Biochemist: The target is a TetR family transcriptional regulator from Archaeoglobales.

Target sequence: MDSLFKKKLDRLVEIIEEDDLPFKSKDFKLGLLYGYYWAFIELFFSRKPNEEEKRDFVKYIENLKFKA

Starting nanobody, numbered sequentially: QVQLVESGGGLVQAGGSLRLSCAASGRTSDIRSMGWFRQAQGKEREFVATITLKYGIEYYTNSVKGRFTISRDDATNTVYLQMNSLKPEDTAIYYCAALVIRPYGSPPRGGYPYYWGQGTQVTVSS

Folding the sequences together gives this model.
Amino acid sequence: MDSLFKKKLDRLVEIIEEDDLPFKSKDFKLGLLYGYYWAFIELFFSRKPNEEEKRDFVKYIENLKFKA
Amino acid sequence: QVQLVESGGGLVQAGGSLRLSCAASGRTSDIRSMGWFRQAQGKEREFVATITLKYGIEYYTNSVKGRFTISRDDATNTVYLQMNSLKPEDTAIYYCAALVIRPYGSPPRGGYPYYWGQGTQVTVSS
Repeated sequence: MDSLFKKKLDRLVEIIEEDDLPFKSKDFKLGLLYGYYWAFIELFFSRKPNEEEKRDFVKYIENLKFKA
Repeated sequence: QVQLVESGGGLVQAGGSLRLSCAASGRTSDIRSMGWFRQAQGKEREFVATITLKYGIEYYTNSVKGRFTISRDDATNTVYLQMNSLKPEDTAIYYCAALVIRPYGSPPRGGYPYYWGQGTQVTVSS
């Protein structure tokens, strides 16, 4: 995974973890991350992610652990 | 600043279909994605589907893949959830969510940039 790409994902996870969320389940937090990350990419790069970026995101999500 | 109104919920038999709608109003120019979450009685709210509003990038939770389709109307800041092959376990209140990102302004609330609708009940009978 590209280091800038990973850095952006790690930052978004930190933001989600720092918020006073009404629900703490992994599925709820992943839903927020899905919406946030792809919208962030669209805003700042003005393009769709390529297929490698999509695969890297899926791999990142599969290995992600939220703090308790 | 952003208001979301869900509609289209109701009672349906297992195997049936429903189409949910969510219309956004207010300060909608910075909405970057919209999506659906659901909450069954006694359970925490869970993710269902999301779509980005510029390029239409879609994500679904695994339990609804192949049965549910999220879509958007570019002109009206409205998203839809087409729910096919409904099962009793799909019974829940379905909430619309809108994500706001302002590239040059403050976040809407401390980095938690989601607005929520009041929800619409979907009940699937066996």

Structural biologist: All the structures and binding outcomes here come from computation, not measurement.

Biochemist: What does Tyr59→Val + Tyr114→Lys do to the nanobody?

Structural biologist: It is expected to reduce affinity sharply, and no reliable binding pose emerges. In the parent sequence, Tyr59 in CDR2 rests against target Tyr34, while Tyr114 in CDR3 contacts target Leu32 and hydrogen-bonds to its backbone. Losing either ring could be responsible.

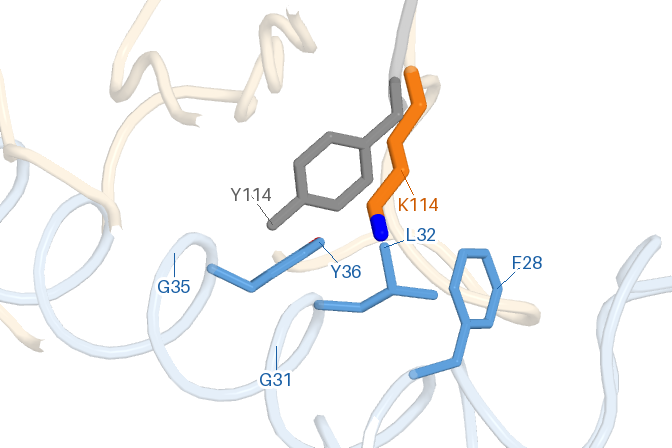
Tyr114→Lys overlaid on the parent pose near target Leu32 and Tyr36, with the old side chain gray, the new one orange and target residues blue. Each close-up shows one of several predicted models, with close polar atoms joined by dashes; the text counts only contacts that most of the models share.

Biochemist: And Tyr55→Phe + Ile101→Met + Ser106→Val?

Structural biologist: Predicted affinity increases, so this becomes the parent sequence. Phe55 in CDR2 gives up a hydrogen bond to the backbone of target Ser46, but still lies against Glu42, Ser46, Arg47 and Lys48. In CDR3, Met101 keeps isoleucine's contacts with target Ala39, Phe40 and Leu43 and adds Tyr36, plausibly through its longer, flexible chain. Position 106 has no lasting contact before or after. The credit belongs to the set.

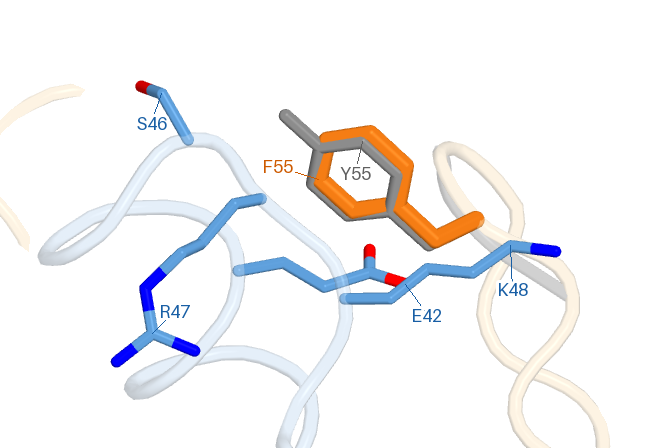
Tyr55→Phe beside target Glu42, Ser46, Arg47 and Lys48.

Biochemist: How about Ser33→Arg + Leu53→Tyr + Ile57→Val?

Structural biologist: The predicted effect is strongly negative, with no dependable pose. Binder Ser33 in CDR1 and Leu53 in CDR2 only graze target Gly35 and Glu42, respectively, and larger residues may not fit there. Valine also shortens a CDR2 side chain that meets target Trp38, Glu42 and Pro49.

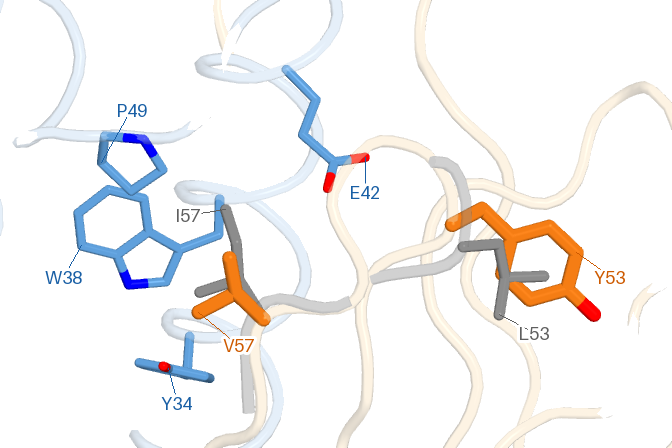
Ile57→Val and Leu53→Tyr overlaid on the parent pose near target Trp38, Glu42 and Pro49.

Biochemist: What about Leu99→Arg + Tyr114→Phe, both in CDR3?

Structural biologist: This pair is predicted to be very damaging, and the binder cannot be placed with confidence. Leu99 sits against target Gly35 and Tyr36, where arginine would probably bury a charge. Phe114 lacks the hydroxyl for bonding to the backbone of target Leu32.

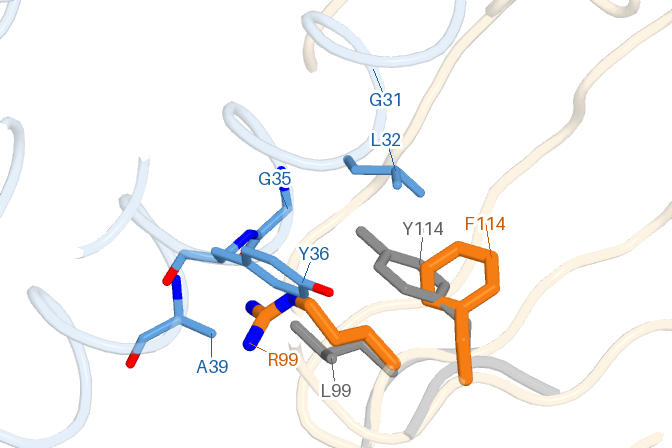
Tyr114→Phe and Leu99→Arg overlaid on the parent pose near target Leu32, Gly35 and Tyr36.

Biochemist: What happens with Arg32→Asn + Lys54→Ile + Pro103→Gly?

Structural biologist: Predicted affinity decreases steeply, leaving the pose uncertain. In the parent sequence, Arg32 in CDR1 contacts target Leu43, Pro103 in CDR3 brushes it, and the backbone of binder Lys54 in CDR2 bonds to target Glu42. Glycine might loosen its loop, but these contacts single out no cause.

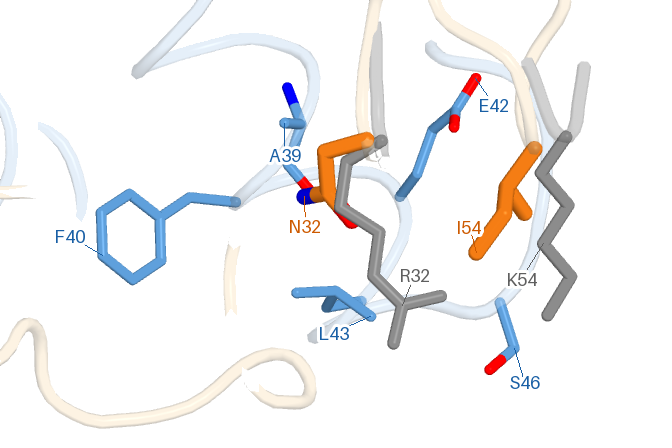
Arg32→Asn and Lys54→Ile overlaid on the parent pose near target Glu42 and Leu43.

Biochemist: And Thr52→Asn + Leu99→Arg + Tyr112→Phe?

Structural biologist: The predicted effect is heavily negative, without a trustworthy pose. Thr52 in CDR2 touches target Trp38 and hydrogen-bonds to Glu42, a geometry asparagine may not reproduce. Tyr112 in CDR3 only skims target Ile15 and Tyr36. Arg99 again puts a charge where leucine meets the target helix.

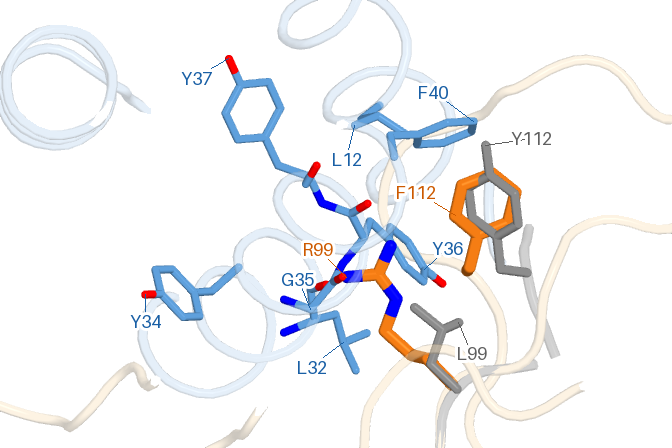
Tyr112→Phe and Leu99→Arg overlaid on the parent pose near target Leu12, Gly35 and Tyr36.

Biochemist: How does Phe55→Leu + Gly111→Ala fare?

Structural biologist: It is expected to reduce affinity. Leu55 keeps the backbone bond to target Glu42 but no longer reaches Lys48, suggesting that a ring covers this patch better. Ala111 in CDR3 loses glycine's faint contact with target Asp19. Binder Val106 now meets target Lys8 and Arg11, and binder Arg109 forms a salt bridge with target Glu18, but these gains do not compensate.

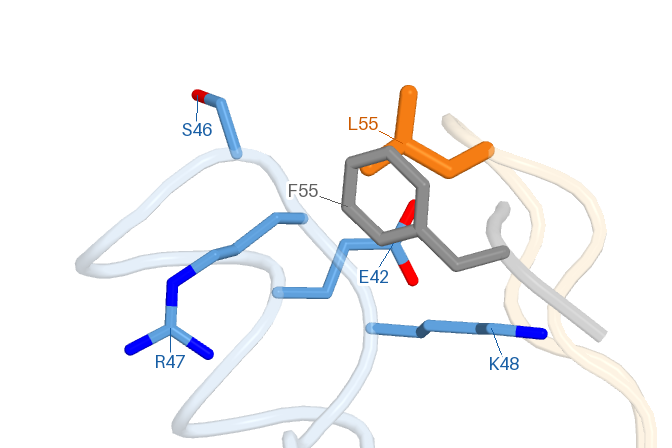
Phe55→Leu beside target Glu42, Ser46, Arg47 and Lys48.

Biochemist: What does Tyr59→Arg + Leu99→Arg do?

Structural biologist: Predicted affinity decreases drastically, and no convincing pose is found. Two hydrophobic contacts, with target Tyr34 and with Gly35 and Tyr36, are handed to charged side chains. Every mutant carrying Arg99 has fared this way, which makes it suspect, though it never appears alone.

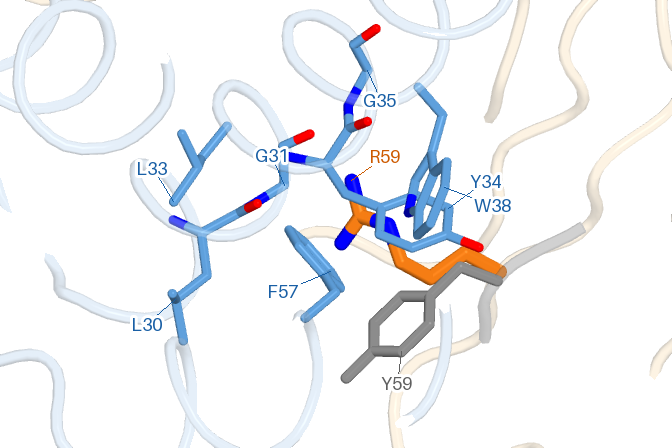
Tyr59→Arg overlaid on the parent pose near target Tyr34 and Trp38.

Biochemist: And Arg32→Ala + Lys54→Arg + Met101→Val?

Structural biologist: The modelled interface deteriorates. Val101 retains only target Leu43, losing Tyr36, Ala39 and Phe40, so it seems too short for this hydrophobic patch. Binder Ala32 makes only glancing contacts where arginine leaned on Leu43. Binder Arg54 adds a hydrogen bond to target Ser46, which is not enough.

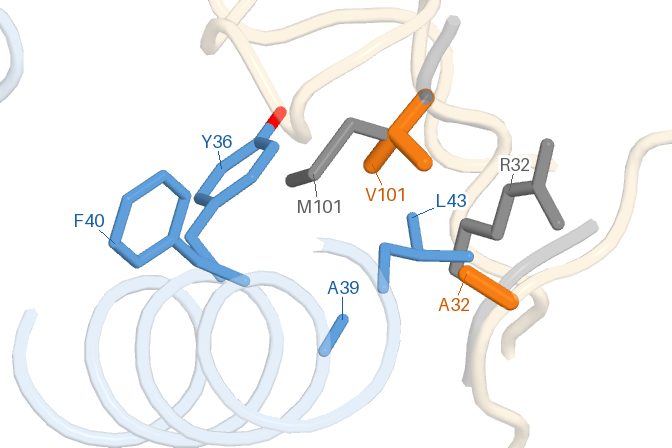
Met101→Val and Arg32→Ala beside target Tyr36, Ala39, Phe40 and Leu43.

Biochemist: What about Phe55→Tyr + Gly105→Asp + Tyr114→Phe?

Structural biologist: The combination is predicted to be highly damaging. Tyr55 recovers its bond to the backbone of target Ser46, while Asp105 in CDR3 loses glycine's light touch on target Leu43. Phe114 still meets target Leu32 but loses the bond to its backbone and the contact with Tyr36. That missing hydroxyl is a plausible cause, though not an isolated one.

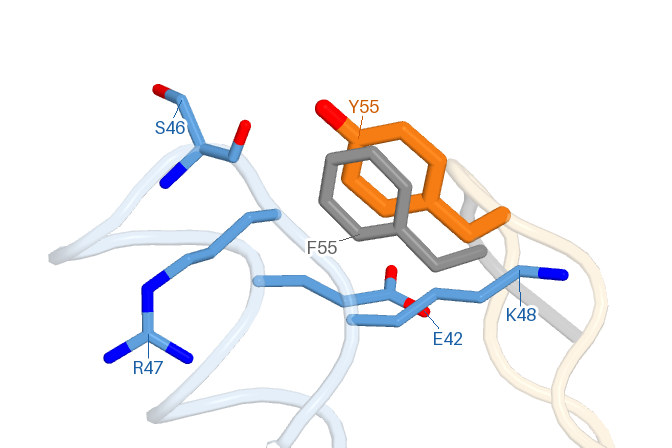
Phe55→Tyr beside target Glu42, Ser46, Arg47 and Lys48.

Biochemist: And Tyr112→Asp + Tyr114→Leu?

Structural biologist: The modelled interface deteriorates badly. Asp112 makes no lasting contact where tyrosine skimmed target Ile15 and Tyr36, and framework Glu44 loses its packing against target Ser25. Leu114, like phenylalanine, touches target Leu32 without the hydrogen bond, so hydrophobic contact alone appears insufficient there.

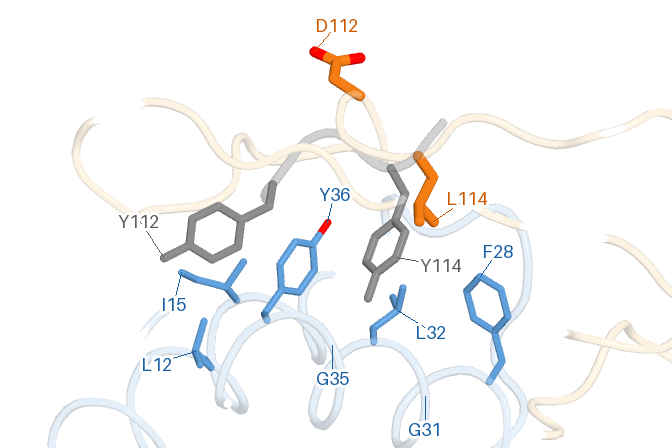
Tyr114→Leu and Tyr112→Asp beside target Ile15, Leu32 and Tyr36.

Biochemist: How does Ile57→Thr + Tyr59→Trp fare?

Structural biologist: It is expected to enhance affinity, and both replacements enter the parent sequence. Where tyrosine met only target Tyr34, the larger Trp59 ring also reaches the target's Trp38, Lys54, Phe57 and Val58. Binder Thr57 keeps contact with target Trp38 and Pro49 and hydrogen-bonds to Glu42 through both backbone and side chain, its hydroxyl suiting the carboxylate. Binder Ser33 settles against target Gly35, although binder Lys54 loses its backbone bond to Glu42.

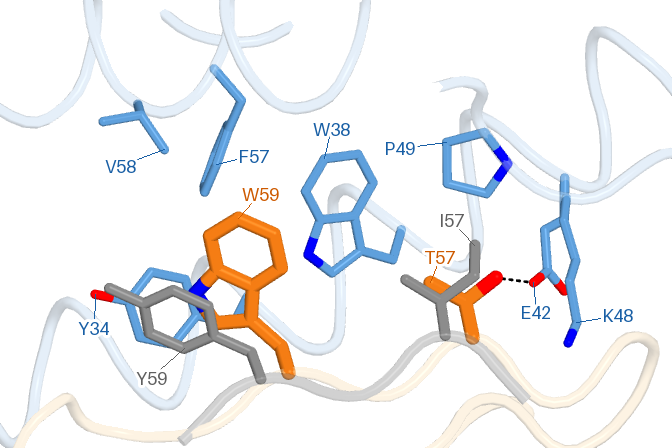
Ile57→Thr and Tyr59→Trp beside target Tyr34, Trp38, Glu42, Pro49, Phe57 and Val58.

Biochemist: What happens with Arg32→Lys + Pro113→Ile?

Structural biologist: The predicted effect is positive, making this the parent sequence. The replaced residues' own contacts do not explain it: Lys32 grazes target Ala39 as arginine did, and Ile113 in CDR3 loses proline's contact with target Tyr36. The loops may settle differently, since binder Thr50, Thr52 and Pro108 gain contacts with target Gly35, Ala39 and Ile15, respectively.

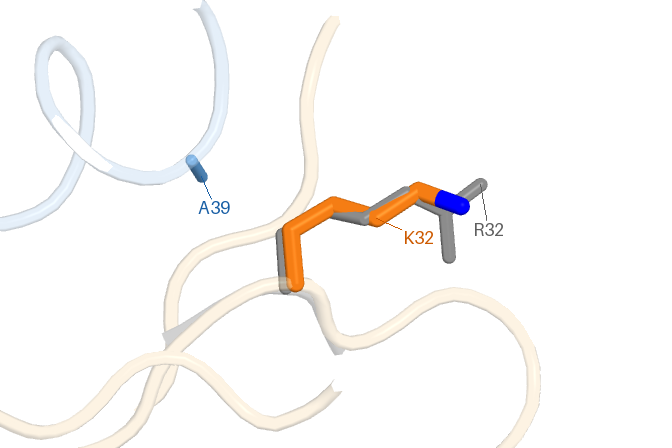
Arg32→Lys beside target Ala39.

Biochemist: And Thr57→Pro + Gly110→Gln + Tyr114→Phe?

Structural biologist: Predicted affinity decreases greatly, with no credible pose. Each replacement threatens a hydrogen bond. Pro57 has no donor for target Glu42, Gln110 may distort the CDR3 backbone that bonds to target Tyr36, and Phe114 cannot bond to target Leu32.

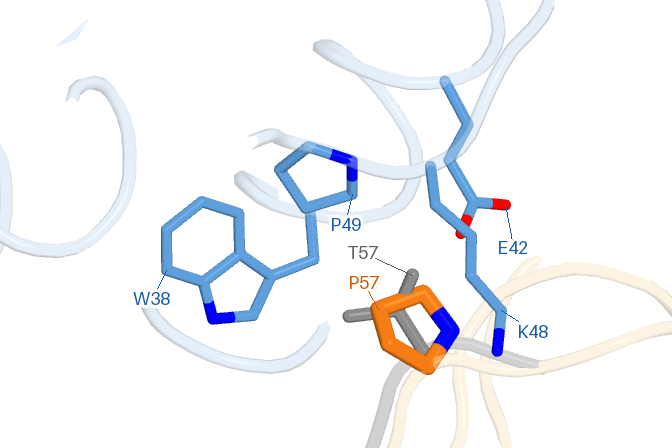
Thr57→Pro overlaid on the parent pose near target Trp38, Glu42 and Pro49.

Biochemist: What about Trp59→Tyr + Pro108→Leu?

Structural biologist: The predicted effect is strongly negative. Tyr59 holds target Tyr34 and Trp38 but falls short of the target's Lys54, Phe57 and Val58, consistent with this site preferring the larger ring. Leu108 loses proline's contact with target Ile15, and binder Gly110 loses its bond to target Tyr36. A new salt bridge from binder Arg109 to target Asp19 does not offset this.

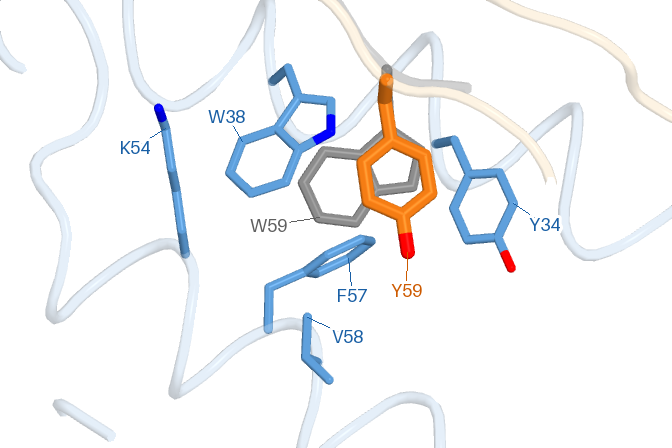
Trp59→Tyr beside target Tyr34, Trp38, Lys54, Phe57 and Val58.

Biochemist: And Met101→Ile + Pro108→Gln?

Structural biologist: This mutant is expected to reduce affinity. Ile101 touches target Tyr36 and Ala39 but gives up Phe40 and Leu43, and Gln108 only brushes target Arg11 and Ile15. CDR3 seems to shift: Pro107 gains contact with target Arg11 and Leu12, and Arg109 pairs with target Glu18, but Gly110 loses its bond to target Tyr36 and Tyr112 leaves target Leu12.

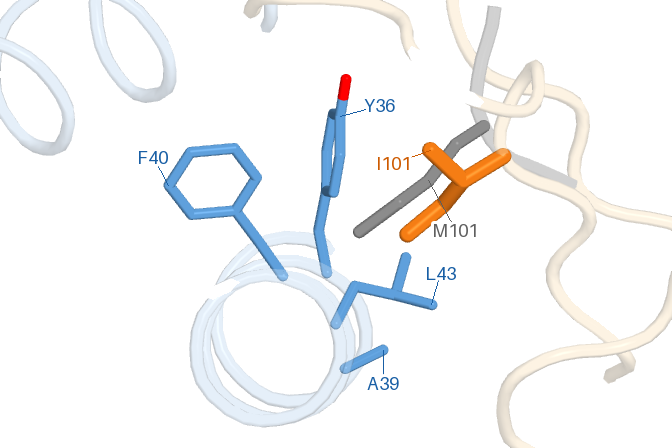
Met101→Ile beside target Tyr36, Ala39, Phe40 and Leu43.

Biochemist: Which design comes out best overall?

Structural biologist: The one carrying Arg32→Lys + Tyr55→Phe + Ile57→Thr + Tyr59→Trp + Ile101→Met + Ser106→Val + Pro113→Ile. Its predicted affinity is far above that of the start, and its interface is modelled with confidence.

Its sequence: QVQLVESGGGLVQAGGSLRLSCAASGRTSDIKSMGWFRQAQGKEREFVATITLKFGTEWYTNSVKGRFTISRDDATNTVYLQMNSLKPEDTAIYYCAALVMRPYGVPPRGGYIYYWGQGTQVTVSS

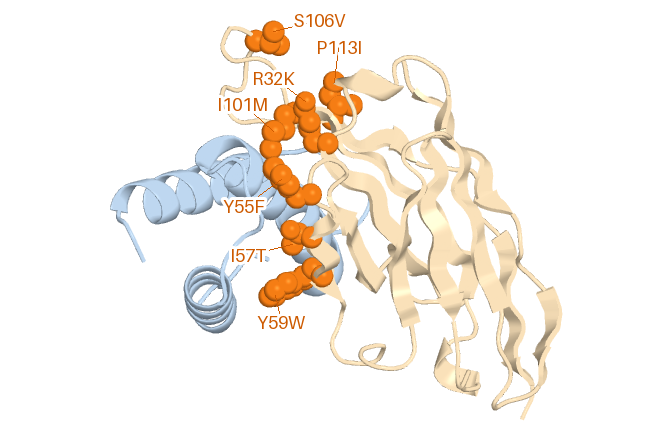
The final complex, with the target pale blue, the binder pale orange and the side chains that differ from the start as orange spheres.

Biochemist: So what does this target want from a binder?

Structural biologist: The predictions favor broad hydrophobic coverage of its helix from Phe28 to Leu43, secured by hydrogen bonds. Binder framework residues Phe37, Arg45, Phe47 and Trp116 cover the stretch from Phe28 to Tyr34, while binder Gln39 and Glu44 meet the neighboring loop at target Phe23. None of these was varied.

In CDR2, the predictions favor tryptophan at 59 for the patch around target Tyr34, Trp38 and Phe57, threonines at 52 and 57 to bond with target Glu42, and an aromatic ring at 55. In CDR3, they favor leucine at 99 against target Tyr36, a long, flexible methionine at 101 reaching Phe40 and Leu43, and tyrosine at 114 bonding to the backbone of target Leu32. Binder Pro108 and Tyr112 cover target Ile15, and the Gly110 backbone bonds to target Tyr36.

They argue against charge at binder position 99, smaller or charged residues at 59, branched residues at 101, replacing Tyr114, and trading packing for peripheral salt bridges. Because every mutant combines replacements, each single-position preference remains an inference.